Biochemist: A tryptophan marks one end of this site on an OmpR/PhoB-type domain-containing protein from Enterococcus raffinosus.

The target is: MKPLLILTKNLLVEQTIQARLQELGYEVFCSETFLRKLYQRLNIKEVKENFQGVILNGTITDREAESIISTLEQQIPCFRKLDRDPTEQEEENIRKIGFCGWISDSQSSDRLRESLSTQFTTLDHQKNSQVSSLLQTSEELQKKNLQVFLRKLTNREWKFFQKLMEANGAIVSRTEMCLYIWEKAPNHSYLAQLSVLVKRIKGKLKSVGIDEESLETIWGKGYRLLLENSKEEKY

The starting 74-residue minibinder is: SDELEEEEARLAFAIRVLRRFSRRLVRRFARFVRRGWVTSGEQFREFRRILRGYRAAIRSSRREYAEVRRRRAQ

Here is the predicted structure of the unmutated complex.
Amino acid sequence: MKPLLILTKNLLVEQTIQARLQELGYEVFCSETFLRKLYQRLNIKEVKENFQGVILNGTITDREAESIISTLEQQIPCFRKLDRDPTEQEEENIRKIGFCGWISDSQSSDRLRESLSTQFTTLDHQKNSQVSSLLQTSEELQKKNLQVFLRKLTNREWKFFQKLMEANGAIVSRTEMCLYIWEKAPNHSYLAQLSVLVKRIKGKLKSVGIDEESLETIWGKGYRLLLENSKEEKY
Amino acid sequence: SDELEEEEARLAFAIRVLRRFSRRLVRRFARFVRRGWVTSGEQFREFRRILRGYRAAIRSSRREYAEVRRRRAQ
Repeated sequence: MKPLLILTKNLLVEQTIQARLQELGYEVFCSETFLRKLYQRLNIKEVKENFQGVILNGTITDREAESIISTLEQQIPCFRKLDRDPTEQEEENIRKIGFCGWISDSQSSDRLRESLSTQFTTLDHQKNSQVSSLLQTSEELQKKNLQVFLRKLTNREWKFFQKLMEANGAIVSRTEMCLYIWEKAPNHSYLAQLSVLVKRIKGKLKSVGIDEESLETIWGKGYRLLLENSKEEKY
Repeated sequence: SDELEEEEARLAFAIRVLRRFSRRLVRRFARFVRRGWVTSGEQFREFRRILRGYRAAIRSSRREYAEVRRRRAQ
């Protein structure tokens, strides 16, 4: 989960908004150094890769903000922080500069949460989403289609699948798979047969509603099976 | 027969796969509980329901496995 970045010329003025964002469940990083680097067109990649959004407060003029948003190529959501709610004219100018929204000191916590939730993910939301993903994936695997799939496999398909299951998500090389299935080193015929087995197993996974991309060919390395995986479990 | 032998082997494998998925579910859910990421009783009820489904599927497959073994012994 990526933090929010507050860019400011004066770190001391950010304590209140930092505390409010943290109370809403956001991780917050406040920096004058990143601001200076962005003026120099430095650290652009670090900002885009390490933060989910940027907040520009009143220490940064509209002209400066426009330059920063252009430097970031509009590839990261930027919010304008204001002392008070903008007028309709001010709101239009905020959009024209390239901000995706605004927040203000006068907003209630509920309004602040609402404004940010359209673009940003809280730490608690990310964590709870991983729980829901585990339960959903586990229920799909439980519901019957696995047993039907396993019964549809030929003997060679079954050996191939069994080897990948035993590897528990590790890559099994083509050499290792040939030794397991045929007890012989790879040759052109066996490599062609492995490709056919993969295609047939994928078709059978799809036929029972299991994501066929769970079986992966890793070019130059071998094969991998990721039935139980959630990408969000990397945390 | 060869058909019964093949059926026995596939049922044994299916039982192992179901047990692996069930153990992974328990391990990962317990980790999320220890981390404080499970926030509602609904998530606990959903976990228990899914786990009961796995246990039922395993019991059903074990009964079928025992029947195949009996037929092979005759």

Structural biologist: That is the target's W158, which the binder's first helix touches. Its second helix lies along the target's L135 to Q142. Of the residues we discuss, M1 and those above 100 belong to the target, the rest to the binder. All structures and binding outcomes here are computed, and none is measured.

Biochemist: What affinity change is expected in the first round, with A14G and L18Y?

Structural biologist: An increase, so this becomes the working design. Both sit in helix 1. Y18 keeps leucine's packing against L146 and adds hydrogen bonds to the K144 and L146 backbone, while G14 only grazes the target. The tyrosine is the likelier contributor, though neither change is tested alone.

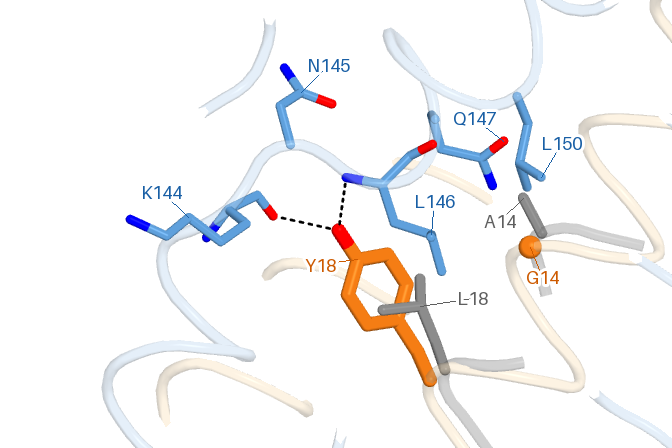
L18Y and A14G near target K144, L146 and L150, with old side chains gray, new ones orange and target residues blue. Only one of the repeated predictions is pictured each time, with dashes for its possible hydrogen bonds; the text counts only contacts that most of the models share.

Biochemist: F29Y with Y54K: good idea or bad?

Structural biologist: Bad; predicted binding drops sharply, with no reliable pose. F29 rested on L135, where a hydroxyl may be unwelcome. In helix 2, Y54 packed against S138 and Q142 and hydrogen-bonded to their backbone, a fit that flexible lysine probably cannot reproduce.

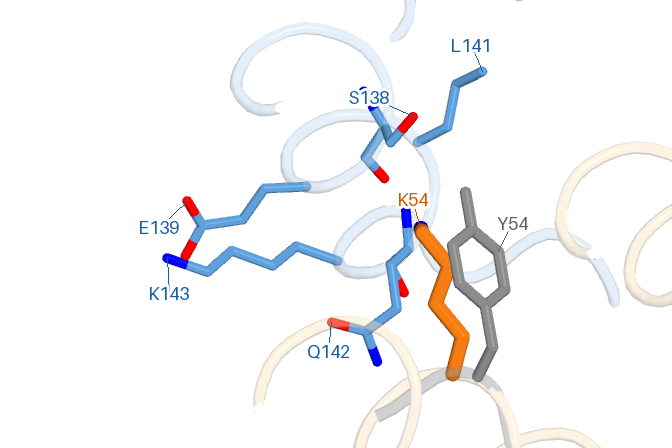
Y54K laid onto the earlier pose, near target S138 and Q142.

Biochemist: Are R24A and Q43R deleterious?

Structural biologist: No, they are predicted to be neutral, and the working design stays. A24 gives up the salt bridge with E228. In helix 2, R43 retains glutamine's contacts with N128 and V131 and adds a hydrogen bond to S132, while R28 finds the E228 backbone. Gains may offset losses.

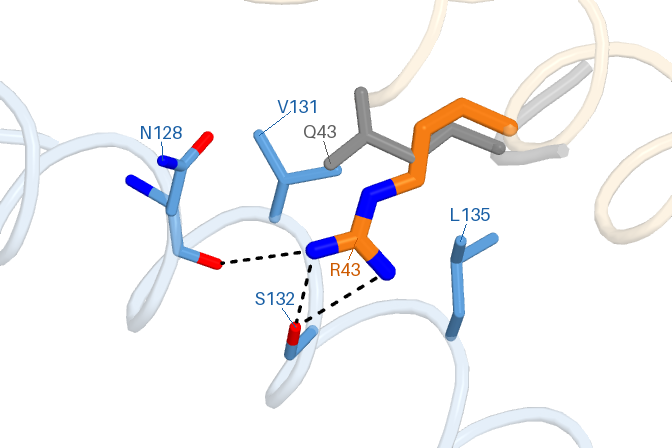
Q43R near target N128, V131 and S132, with the old binder laid onto the new pose.

Biochemist: How do F13V and L25A alter binding?

Structural biologist: They erode it badly in the prediction. Both shrink hydrophobic side chains on helix 1. V13 still reaches L150, W158, F161 and M165 but loses Q162, and A25 hardly reaches L134 and S138, where leucine packed. Less nonpolar surface is probably buried.

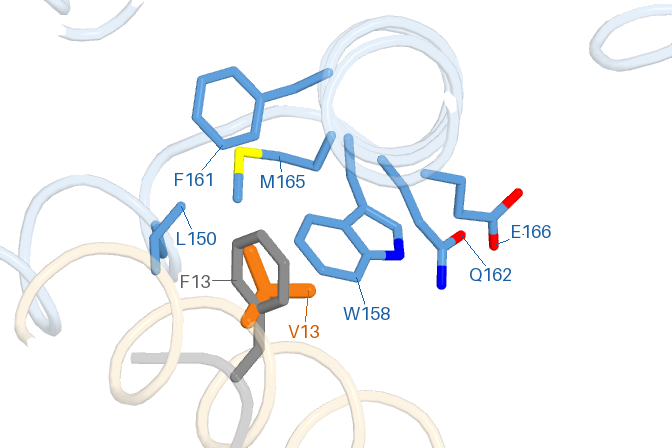
F13V near target L150, W158, F161 and M165.

Biochemist: Is E7L, L11I and W37Y worth pursuing?

Structural biologist: Yes, it is predicted to bind better, and all three carry forward. L7 trades a salt bridge with R151 for packing against it. I11 keeps the backbone hydrogen bond to Q147 but not the packing. In the loop, Y37 holds M1 and K127 but releases Q130. Elsewhere, F13 gains E166 and F29 gains V131. These exchanges don't clearly explain the improvement.

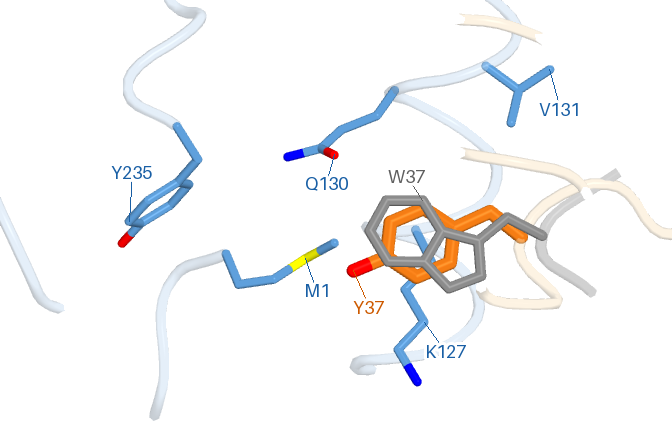
W37Y near target M1, K127 and Q130.

Biochemist: What is expected of F32K with E46N?

Structural biologist: A large decrease, and the pose becomes uncertain. F32, late in helix 1, covered Q130, V131 and L134, a largely nonpolar patch ill suited to a charge. Replacing E46 removes a possible repulsion from E139, but also alters a side chain that packed on L135.

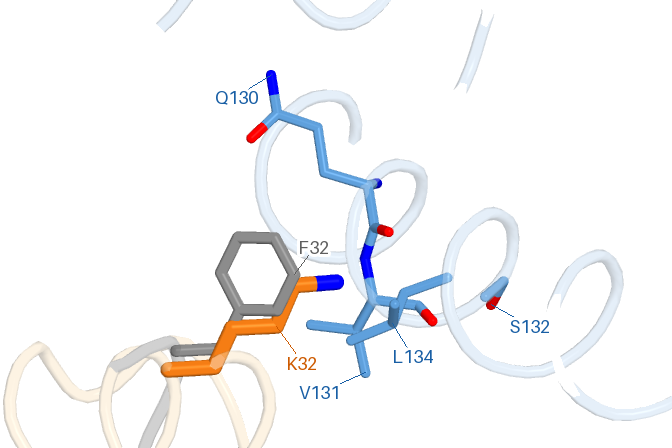
F32K laid onto the earlier pose, near target Q130, V131 and L134.

Biochemist: Good or bad for binding: R10E and F13S?

Structural biologist: Very bad in the model, which finds no trustworthy pose. R10 donated hydrogen bonds to N155 and the backbone of L150 and L153, which glutamate cannot do. Serine is too small and polar to replace F13 against W158 and F161. Either loss could suffice.

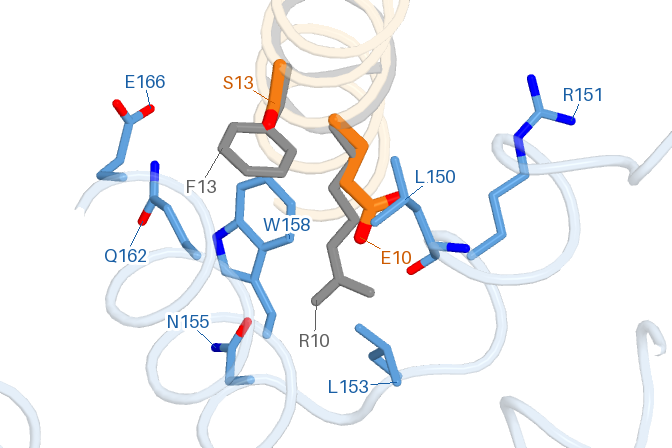
R10E and F13S laid onto the earlier pose, near target L150, L153, N155 and W158.

Biochemist: Do I11L, G14R and R24E harm binding?

Structural biologist: No, predicted binding is about level, so we keep the working design. L11 loses the bond to Q147, while R14 now packs on L150. E24 forfeits arginine's hydrogen bonds and E233 salt bridge, and sits near the like-charged E228. New packing, including A9 on W158, may compensate.

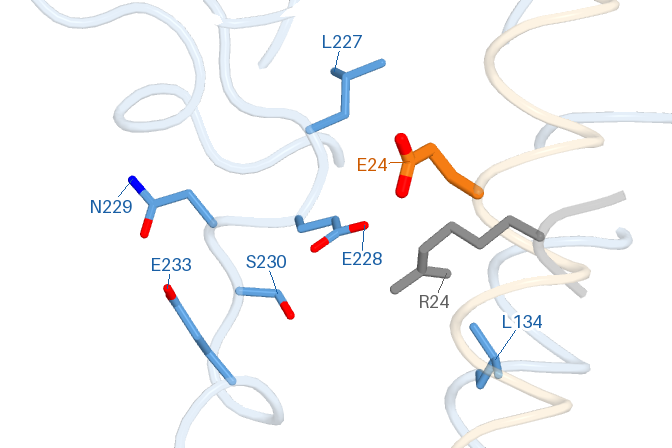
R24E near target L227, E228 and E233.

Biochemist: What do F21N, Y37A and E64I do?

Structural biologist: They greatly weaken predicted binding. F21, midway along helix 1, lay against L141, L227 and E228; asparagine only brushes the leucines. A37 loses M1, and I64 loses helix 2's salt bridge to R151. Uncovering those leucines looks costly, but all three changes remove contacts.

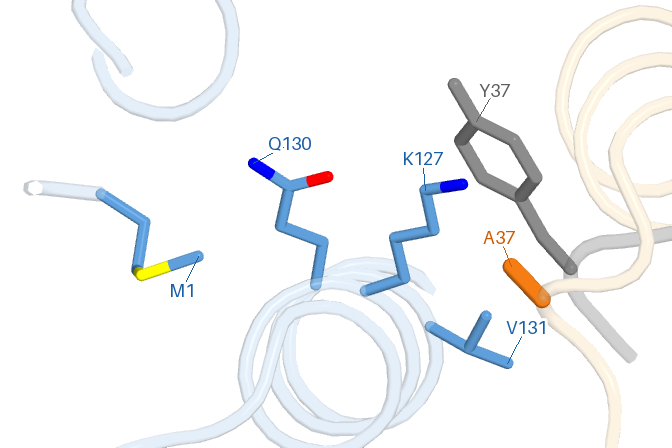
Y37A near target M1 and K127.

Biochemist: Is L7F with Y18V worth taking further?

Structural biologist: No, it is modelled to bind worse. F7 packs on R151 as leucine did. V18, however, cannot make tyrosine's hydrogen bonds to the target backbone and scarcely reaches L146, which suggests that position 18 needs a longer side chain.

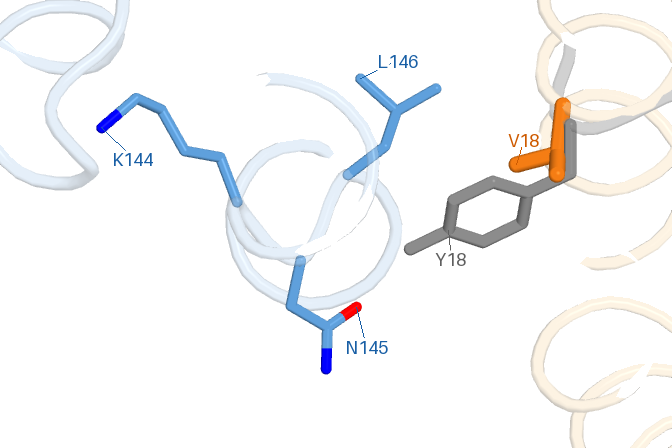
Y18V near target K144 and L146.

Biochemist: Which way should affinity move with R28F and E46N?

Structural biologist: Down, in the prediction. F28 keeps L134 and adds E232 and Y235, but gives up a salt bridge with E233. N46 sheds the charge near E139 yet largely loses L135. Apparently the added packing and relieved repulsion don't cover the losses.

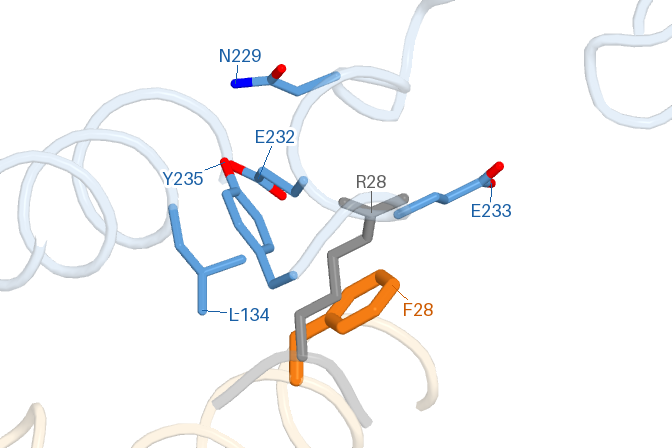
R28F near target L134, E232, E233 and Y235.

Biochemist: Are I15F and R20H a good idea?

Structural biologist: No, computed affinity falls steeply. Position 15 only skims Q147 with either residue. R20 hydrogen-bonded to N168 and the M165 backbone and formed a salt bridge with E228. Shorter, mostly uncharged histidine keeps none of those bonds, making it the stronger suspect.

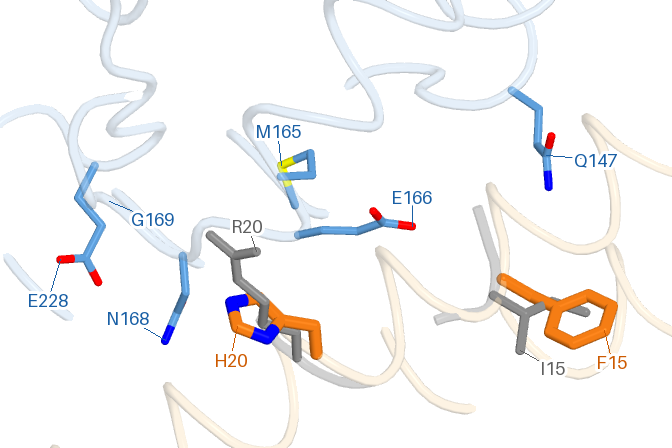
R20H and I15F near target Q147, M165, N168 and E228.

Biochemist: Is V17L with F44W deleterious?

Structural biologist: No, it is predicted to be advantageous and becomes the working design. L17 keeps L146 and M165 and extends to F161, plausibly filling that hydrophobic patch better. Position 44, in helix 2, has no lasting target contact before or after, so any effect there may be indirect. The gain comes although F13 leaves L150 and Y18 loses its hydrogen bonds.

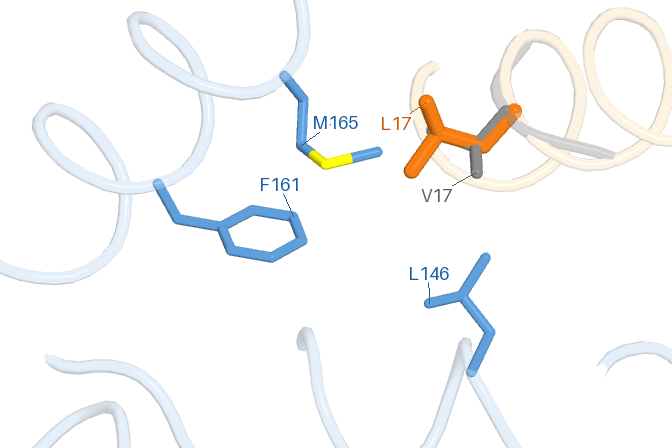
V17L near target L146, F161 and M165.

Biochemist: How do F32L and G53R affect binding?

Structural biologist: They reduce it in the model. L32 retains V131 and L134 but loses Q130. In helix 2, R53 gains a salt bridge with E139 and packing on Q142, but brings its charge near K143. The smaller side chain at 32, that repulsion, or both could be responsible.

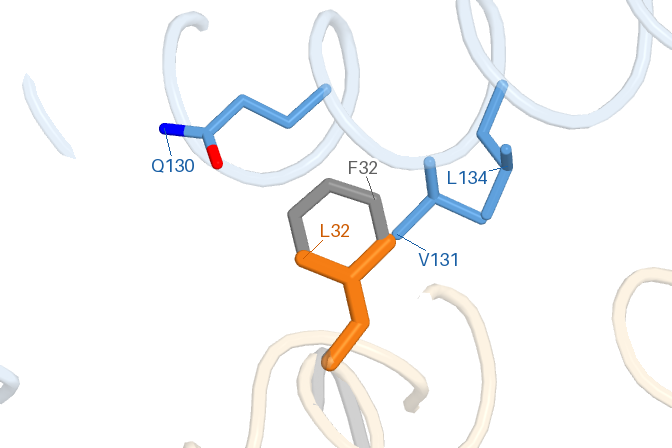
F32L near target Q130, V131 and L134, with the old binder laid onto the new pose.

Biochemist: Is R24K with R28E worth pursuing?

Structural biologist: Not for binding, which is predicted to be about unchanged. K24 preserves the E228 contacts and E233 salt bridge, dropping the bond to N229. E28 packs on L134 just as arginine did, so its charge seems to matter little here. Neither is kept.

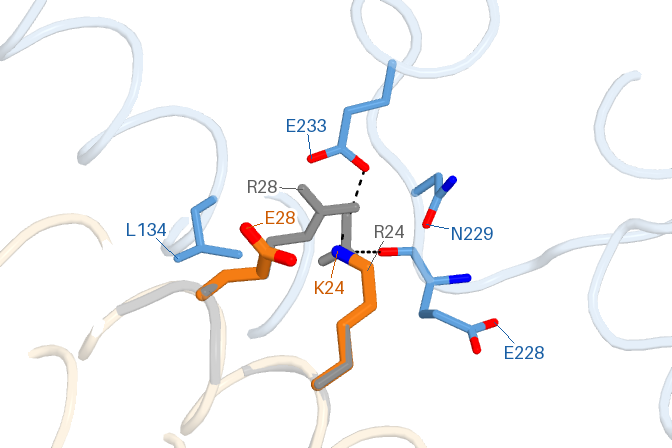
R24K and R28E near target L134, E228, N229 and E233.

Biochemist: What is the expected effect of L17V and Y37W?

Structural biologist: A decrease. Both restore starting residues: V17 loses F161, and W37 exchanges M1 for Q130. Y18 regains its bond to K144, but that isn't enough. Since W44 remains, this supports L17, Y37 or both, without separating them.

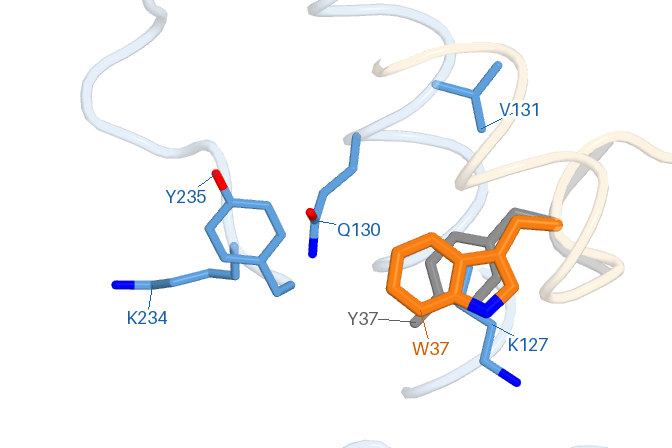
Y37W near target K127 and Q130, with the old binder laid onto the new pose.

Biochemist: And I11S, F29Y and F32N: good or bad?

Structural biologist: Bad; predicted binding is far weaker, with no dependable pose. I11 touched Q147 through its backbone, which serine could also do. The other changes put polar groups where phenylalanines covered V131, L134 and L135, the more plausible cause.

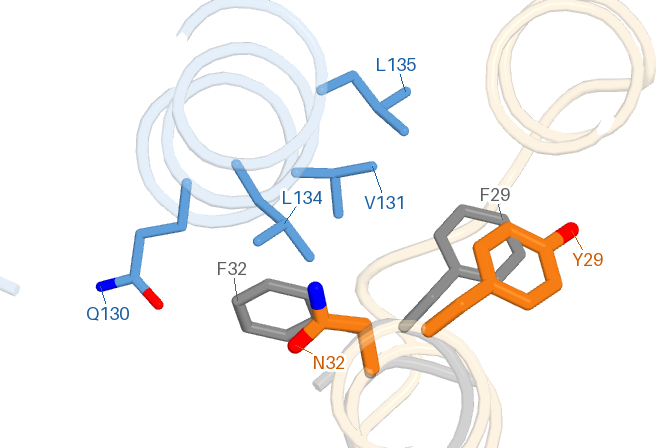
F32N and F29Y laid onto the earlier pose, near target V131, L134 and L135.

Biochemist: Which design is best overall?

Structural biologist: The working design carrying E7L, L11I, A14G, V17L, L18Y, W37Y and F44W. It is predicted to bind far better than the start, with a confidently modelled interface.

Its sequence is: SDELEELEARIAFGIRLYRRFSRRLVRRFARFVRRGYVTSGEQWREFRRILRGYRAAIRSSRREYAEVRRRRAQ

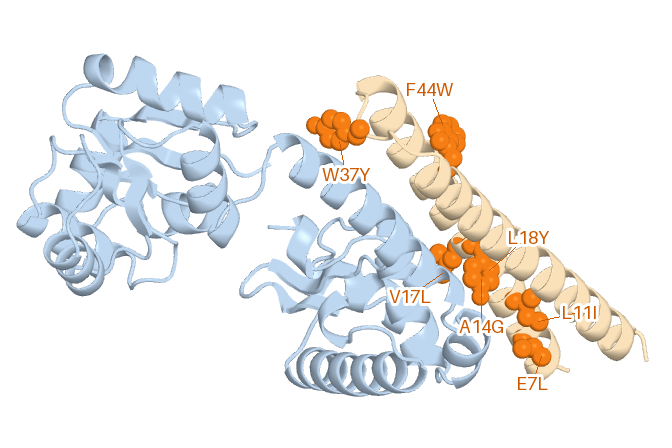
The final complex, with the target pale blue, the binder pale orange and side chains that differ from the start as orange spheres.

Biochemist: So what does this target want from a binder?

Structural biologist: The predictions favor a long hydrophobic stripe on helix 1: F13 against W158 and F161, L17 against L146, F161 and M165, F21 against L141 and L227, and L25, F29 and F32 over V131, L134 and L135. They also favor a large residue such as Y18 beside L146, and Y37 in the loop.

Among polar contacts, they favor arginines at 10 and 20, long enough to reach the target backbone, with Y54 by S138 and Q142 and E64 paired with R151. Position 24 tolerates varied side chains, and 14 and 43 can take arginine.

Avoid shrinking the hydrophobic stripe or making it polar, and don't assume an extra salt bridge will help. Because the changes came in groups, each preference at a single position remains an inference.